# Shaping a minibinder for a bacterial RnfH family protein

Let's begin with a tyrosine. It sits in a loop of our target, a bacterial RnfH family protein, and a helix of our starting design lies right across it. That design is a 63-residue minibinder with a short strand and two helices. Every structure and effect we discuss comes from structure prediction, and nobody has measured binding.

The target: MSENGKIVVEVVYAHPNKYFLKKLELDSPLSIQNVILQSGVLQKYTEIDLRENKVGIFSRPAKLTDLVENGDRIEIYRPLIADPKEIRRKRAEEQKK

The starting binder: HEEYEVSPKTYARAEKEAAAMAAKLEKKLEALAAKLGITEEEIEEILFYFYNHFLMELLIKNQ

Folding the sequences together gives this model.
Amino acid sequence: MSENGKIVVEVVYAHPNKYFLKKLELDSPLSIQNVILQSGVLQKYTEIDLRENKVGIFSRPAKLTDLVENGDRIEIYRPLIADPKEIRRKRAEEQKK
Amino acid sequence: HEEYEVSPKTYARAEKEAAAMAAKLEKKLEALAAKLGITEEEIEEILFYFYNHFLMELLIKNQ
């Protein structure tokens, strides 16, 4: 009896002026860290440091040791990209459209 | 290909929309903070992940 189905996941990293999106097919569940490594994103964006960059799945914090599930989108966030609180303060200070 | 170009206008629009969505959520969380026992630090974390997720969604969707 075949128990092995493909697990399809995505790795996304947004950089100013572009974004990285890689879809991977896996034979078995891998950790989020291993999926990120296999995606090649770390080779393309050397500024990414998984000890510093926060990682989420659909707006929720994710641990690098968690195993991925079919349909997961692993999102790597830039540090200090766009703090909603800071953006709101800047907009209020300018009082312009 | 695994990299997709984003014009400065598209990026700025996505940031503005994601910030607007996050601002609406912030008002709801602040109104409920005492009742739900949510700290200021927890609100900031929720908004960080929410904002960045929707920013990514908007960039990908406008491809």

The tyrosine is the target's Tyr77. The binder's second helix covers it and the neighboring strand residues, while the binder's own strand makes backbone hydrogen bonds with the target's Tyr19 and Leu21. A script chooses the substitutions, and we compare each trial with the incumbent, the best design so far.

## 1. E44D

Looking at E44D, the predicted binding verdict is neutral. Glu44, in the binder's second helix, forms a salt bridge with the target's Lys85. The shorter aspartate still touches that lysine but loses the bridge, which suggests the pairing contributes little. We keep the starting design.

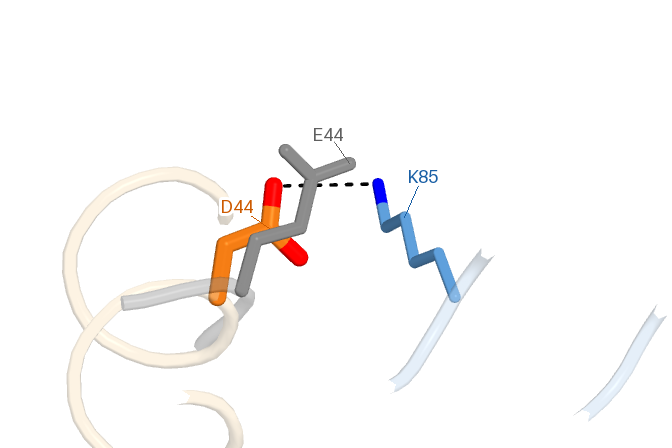
E44D beside the target's Lys85, with the old side chain gray, the new one orange and target residues blue. Here and below, any dashes link polar atoms that lie close in one sampled model; the text goes by what most predictions agree on, which may be fewer bonds.

## 2. F48R, Y51L and M56Q

Scoring F48R, Y51L and M56Q together suggests poorer binding. All three sit in the second helix. Arg48 gives up the phenylalanine's contacts with the target's Lys54 and Tyr77 and moves to Pro84. Leu51 keeps the target's Ala82 but trades Pro84 for Ile87. Gln56 loses the target's Glu75 and hydrogen-bonds to the backbone of Ile76.

Putting polar groups in place of hydrophobic ones may be costly here, but we cannot assign blame among simultaneous changes. None is kept.

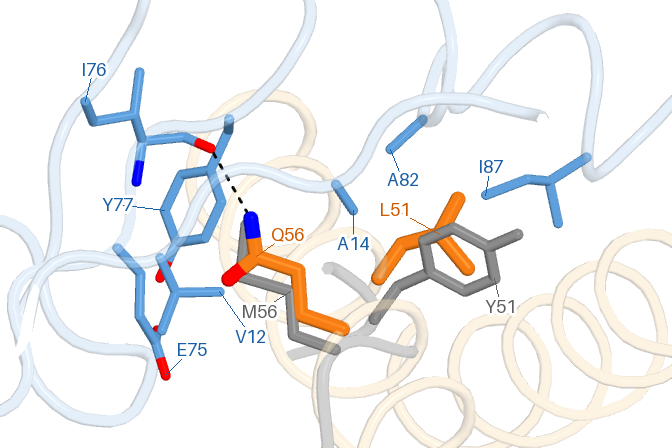
M56Q and Y51L with the target's Val12, Ala14, Glu75, Ile76, Tyr77, Ala82 and Ile87.

## 3. E2D

The computed outcome of E2D is a complex of about the same stability. Near the binder's N terminus, Glu2 touches the target's Phe20, Lys22 and Lys44. Aspartate keeps Phe20, drops Lys22 and forms a salt bridge with Lys44. The backbone hydrogen bond to the target's Leu21 survives, and may matter more than side-chain length. The incumbent stays.

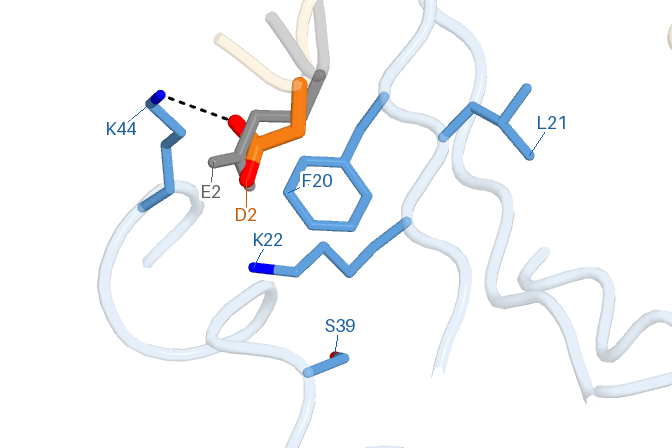
E2D among the target's Phe20, Leu21, Lys22 and Lys44.

## 4. F50L

For F50L, the predicted verdict on binding is neutral. Phenylalanine and leucine alike only graze the target's Ser59 from the second helix, so the ring apparently has little to do at the interface. A few contacts shift elsewhere, with no net benefit, and we keep Phe50.

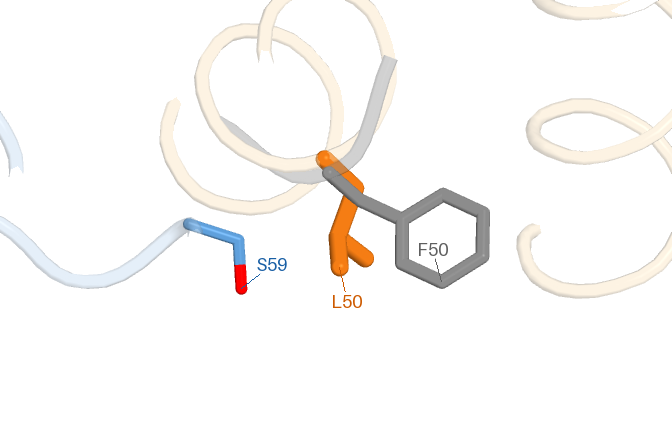
F50L near the target's Ser59.

## 5. I38L

Scoring I38L suggests unchanged binding. This position lies in the loop between the binder's helices, and neither isomer makes a lasting contact with the target. Moving a methyl branch here seems harmless, and the incumbent stands.

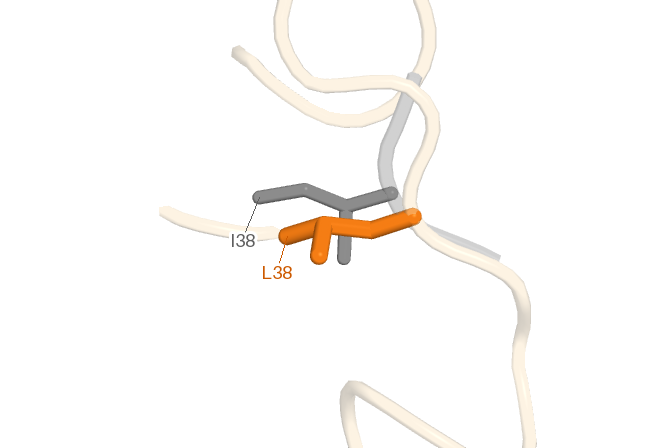
I38L, with no target residue close enough to draw.

## 6. M56I

The outcome of M56I is a more stable modelled complex. From the second helix, Met56 reaches the target's Val12, Ala14, Glu75 and Tyr77. Isoleucine keeps all but Ala14, and the binder's Glu57 now sits near the like-charged Glu75 of the target.

So the contacts alone don't explain the gain. Perhaps a compact, branched side chain fits this patch with less flexibility to give up than methionine. M56I joins the incumbent.

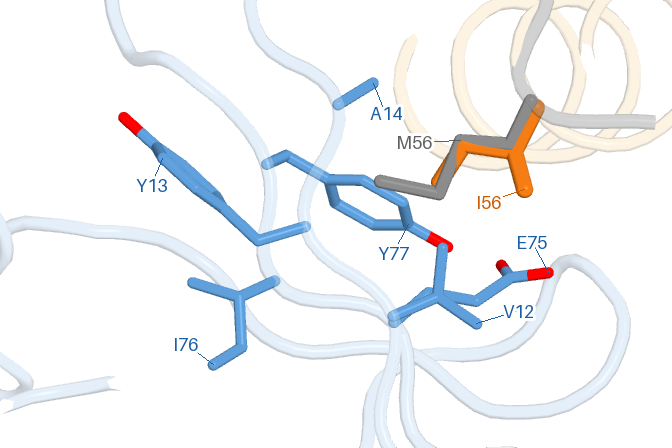
M56I against the target's Val12, Ala14, Glu75 and Tyr77.

## 7. A22P

Looking at A22P, the predicted binding verdict is unfavorable. Neither residue has a steady contact with the target, so look at the fold. Position 22 is within the first helix, where proline cannot donate the usual backbone hydrogen bond. A disturbed helix is the likely cost, despite small contact gains elsewhere. We keep alanine.

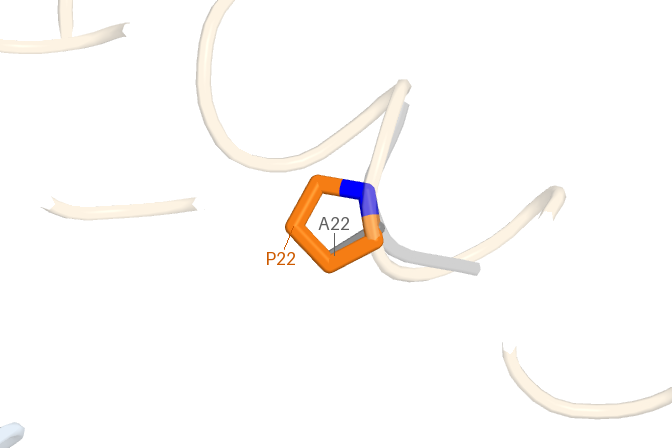
A22P, with no target residue within drawing range.

## 8. Y11H

Scoring Y11H suggests much the same binding. Tyr11, early in the first helix, rests against the target's Pro16, and histidine does likewise. Flat rings sit well against proline, and the smaller one seems an adequate stand-in. The incumbent is unchanged.

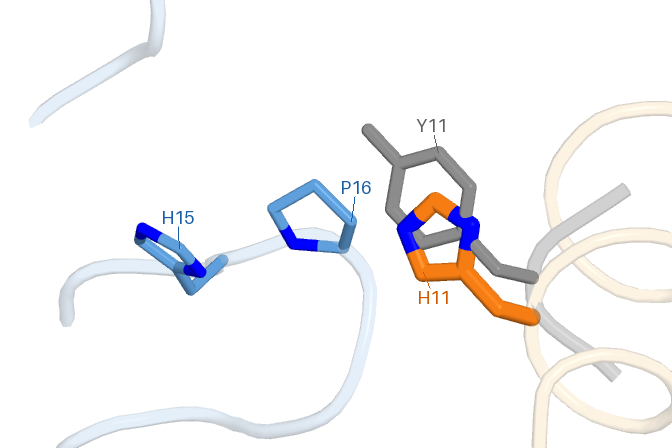
Y11H beside the target's His15 and Pro16.

## 9. E2D

E2D, now in the Ile56 background, leaves the predicted stability of the complex unchanged. Here the binder's Glu2 forms salt bridges with both Lys22 and Lys44 of the target. Aspartate retains the Lys22 bridge, the Phe20 contact and the backbone bond to Leu21. These lysines look like interchangeable partners, and Glu2 stays.

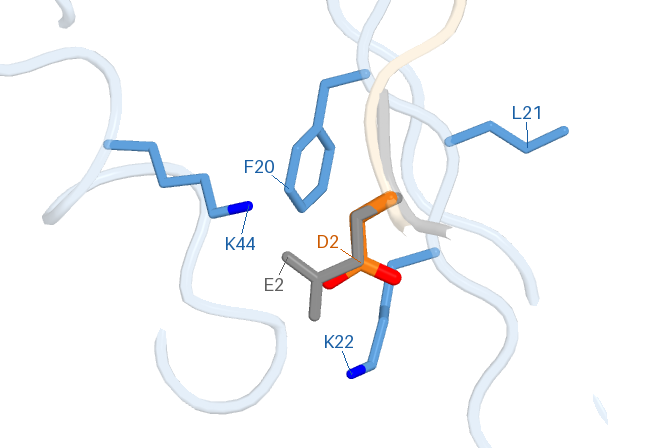
E2D with the target's Phe20, Leu21, Lys22 and Lys44.

## 10. Y49L

For Y49L, the predicted binding verdict is unfavorable. Notice how far Tyr49 spreads from the second helix: it meets the target's Lys54, Gly56, Ser59, Arg60, Pro61 and Tyr77. Leucine reaches only Tyr77, and the binder's His53 also loses the target's Ser59.

New salt bridges elsewhere don't make up the difference. This stretch of loop appears to need the breadth of a ring, so we keep tyrosine.

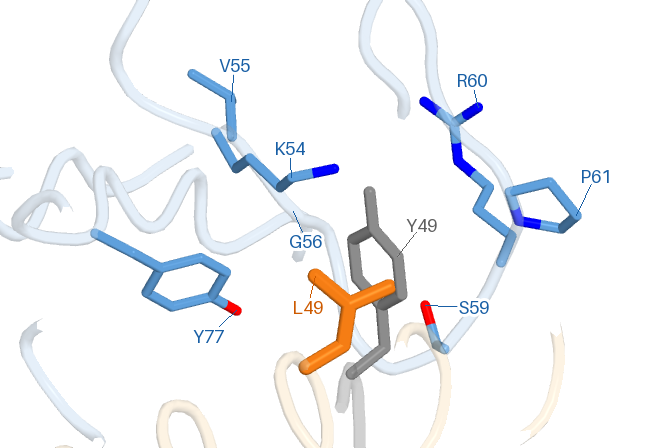
Y49L amid the target's Lys54, Gly56, Ser59, Arg60, Pro61 and Tyr77.

## 11. Y11W

Scoring Y11W suggests better binding. Where tyrosine touches just the target's Pro16, tryptophan extends across Ala14, His15, Pro16 and Asn17. The binder's Val6 also gains a hydrogen bond to that asparagine, although its Glu2 and Glu3 each lose a salt bridge.

The larger ring system plausibly earns the gain by covering the whole turn. Trp11 joins Ile56 in the incumbent.

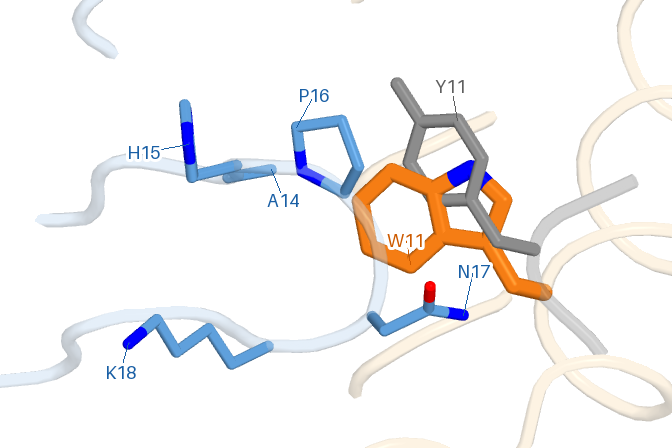
Y11W along the target's Ala14, His15, Pro16 and Asn17.

## 12. K16R

With K16R, the modelled complex is about as stable as before. This first-helix position holds no steady contact with the target as lysine or arginine, and the positive charge is conserved. We carry on without the substitution.

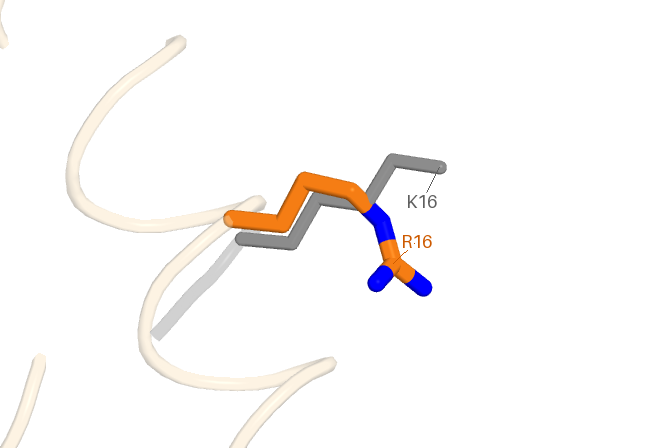
K16R, with no target residue near enough to show.

## 13. K24R, F54W and L55F

Looking at K24R, F54W and L55F together, the predicted binding verdict is favorable. None of the original residues has a steady contact with the target, and Arg24, in the first helix, still has none. In the second helix, Trp54 just brushes the target's Phe58, and Phe55 its Ala14.

Such light contacts hardly explain the result. The larger rings might fill out the interface's edge or firm up the binder's own core, but we cannot credit any one substitution. All three enter the incumbent.

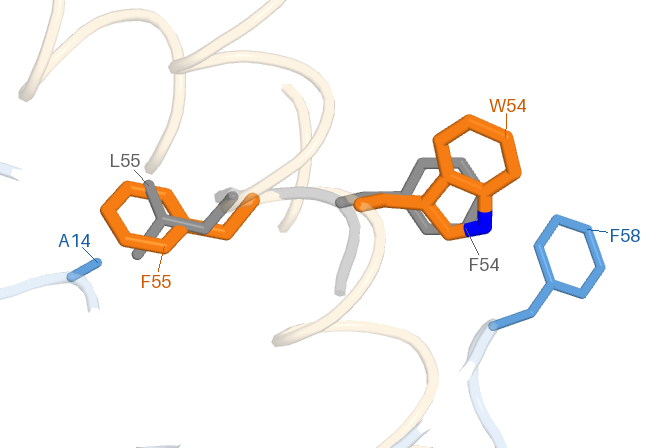
F54W and L55F near the target's Phe58 and Ala14.

## 14. W11N

Scoring W11N suggests poorer binding. Asparagine touches the target's Asn17 and hydrogen-bonds to its backbone, but abandons Ala14, His15 and Pro16. Alongside histidine and tyrosine, this suggests that position 11 is rewarded for covering the turn, and that a hydrogen bond is no replacement. Tryptophan stays.

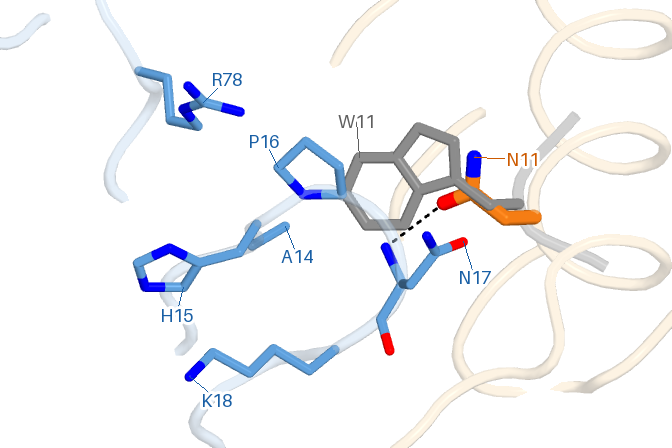
W11N beside the target's Ala14, His15, Pro16 and Asn17.

## 15. F48E

The outcome of F48E is a large predicted destabilization of the complex. Phe48 lies against the target's Lys54 and Tyr77. Glutamate forms a salt bridge with that lysine and touches Leu80, but leaves Tyr77. Next door, the binder's Tyr49 loses the target's Ser59, Arg60 and Pro61.

The charge pair is apparently a poor trade for a ring that both covers Tyr77 and may help seat its neighbor. We keep Phe48.

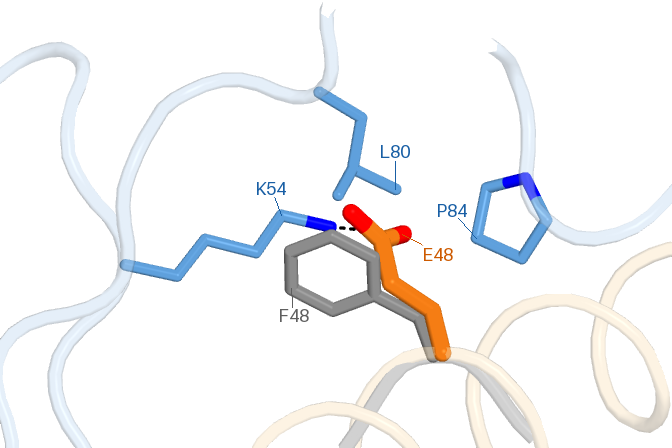
F48E with the target's Lys54, Leu80 and Pro84, the old binder superimposed on the new pose.

## 16. F48P

For F48P, the predicted binding verdict is unfavorable. Proline loses the target's Lys54 and Tyr77, only skims Pro84, and may also strain the second helix. Arginine, glutamate and proline at this position all forfeit the Tyr77 contact, which points to a shared cause, though arginine comes with other changes. Phenylalanine remains.

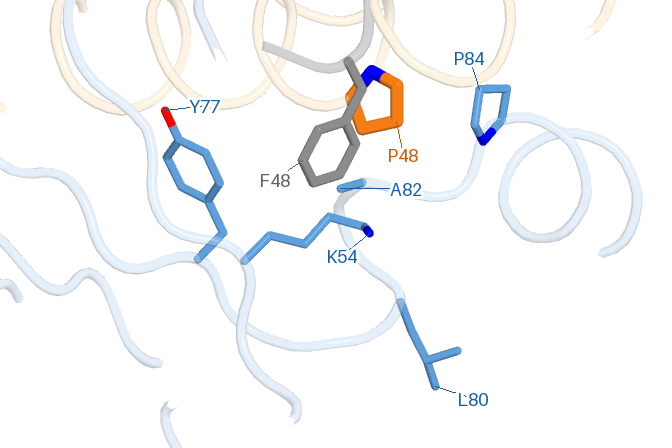
F48P among the target's Lys54, Tyr77, Leu80, Ala82 and Pro84.

## 17. K35E

Scoring K35E suggests unchanged binding. This reverses a charge late in the first helix, but neither side chain engages the target steadily, which probably explains the indifference. The incumbent stands.

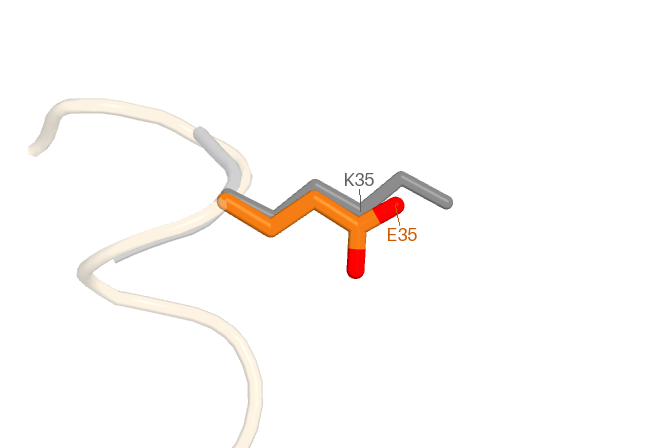
K35E, with the old binder superimposed on the new pose and no target residue close enough to draw.

## What this target wants

Our best design is the one from trial 13, carrying Y11W, K24R, F54W, L55F and M56I. It is predicted to bind far better than the start, with a confidently modelled interface.

Its sequence: HEEYEVSPKTWARAEKEAAAMAARLEKKLEALAAKLGITEEEIEEILFYFYNHWFIELLIKNQ

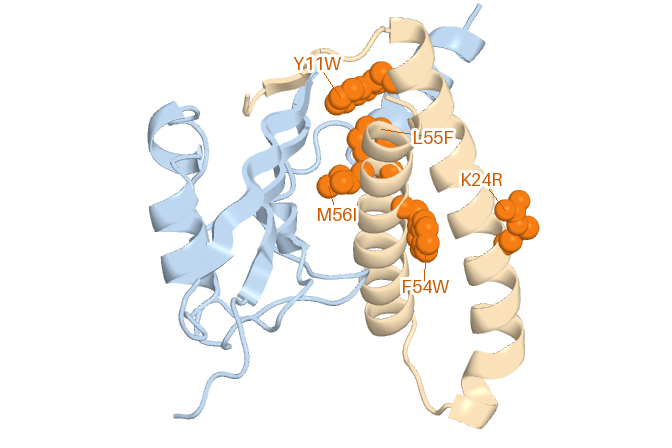
The final complex, with the target pale blue, the binder pale orange and side chains that differ from the start as orange spheres.

Let's return to the target's Tyr77. The predictions favor surrounding it with aromatic side chains at binder positions 48 and 49 and a compact hydrophobic isoleucine at 56. They also favor a broad ring, tryptophan, at binder position 11, over the target's turn from Ala14 to Asn17. Trp54, Phe55 and Arg24 are supported only as a group.

The final model also pairs the binder's N-terminal backbone with the target's Asn17, Tyr19 and Leu21. The binder's His53 hydrogen-bonds to the target's Glu75, and its Glu57 bridges to Arg73, though no trial substitutes either binder residue.

Peripheral charges and conservative swaps away from the interface make little predicted difference. What the predictions disfavor is proline within the helices, and giving up the ring at binder position 11, 48 or 49, even in exchange for a new hydrogen bond or salt bridge.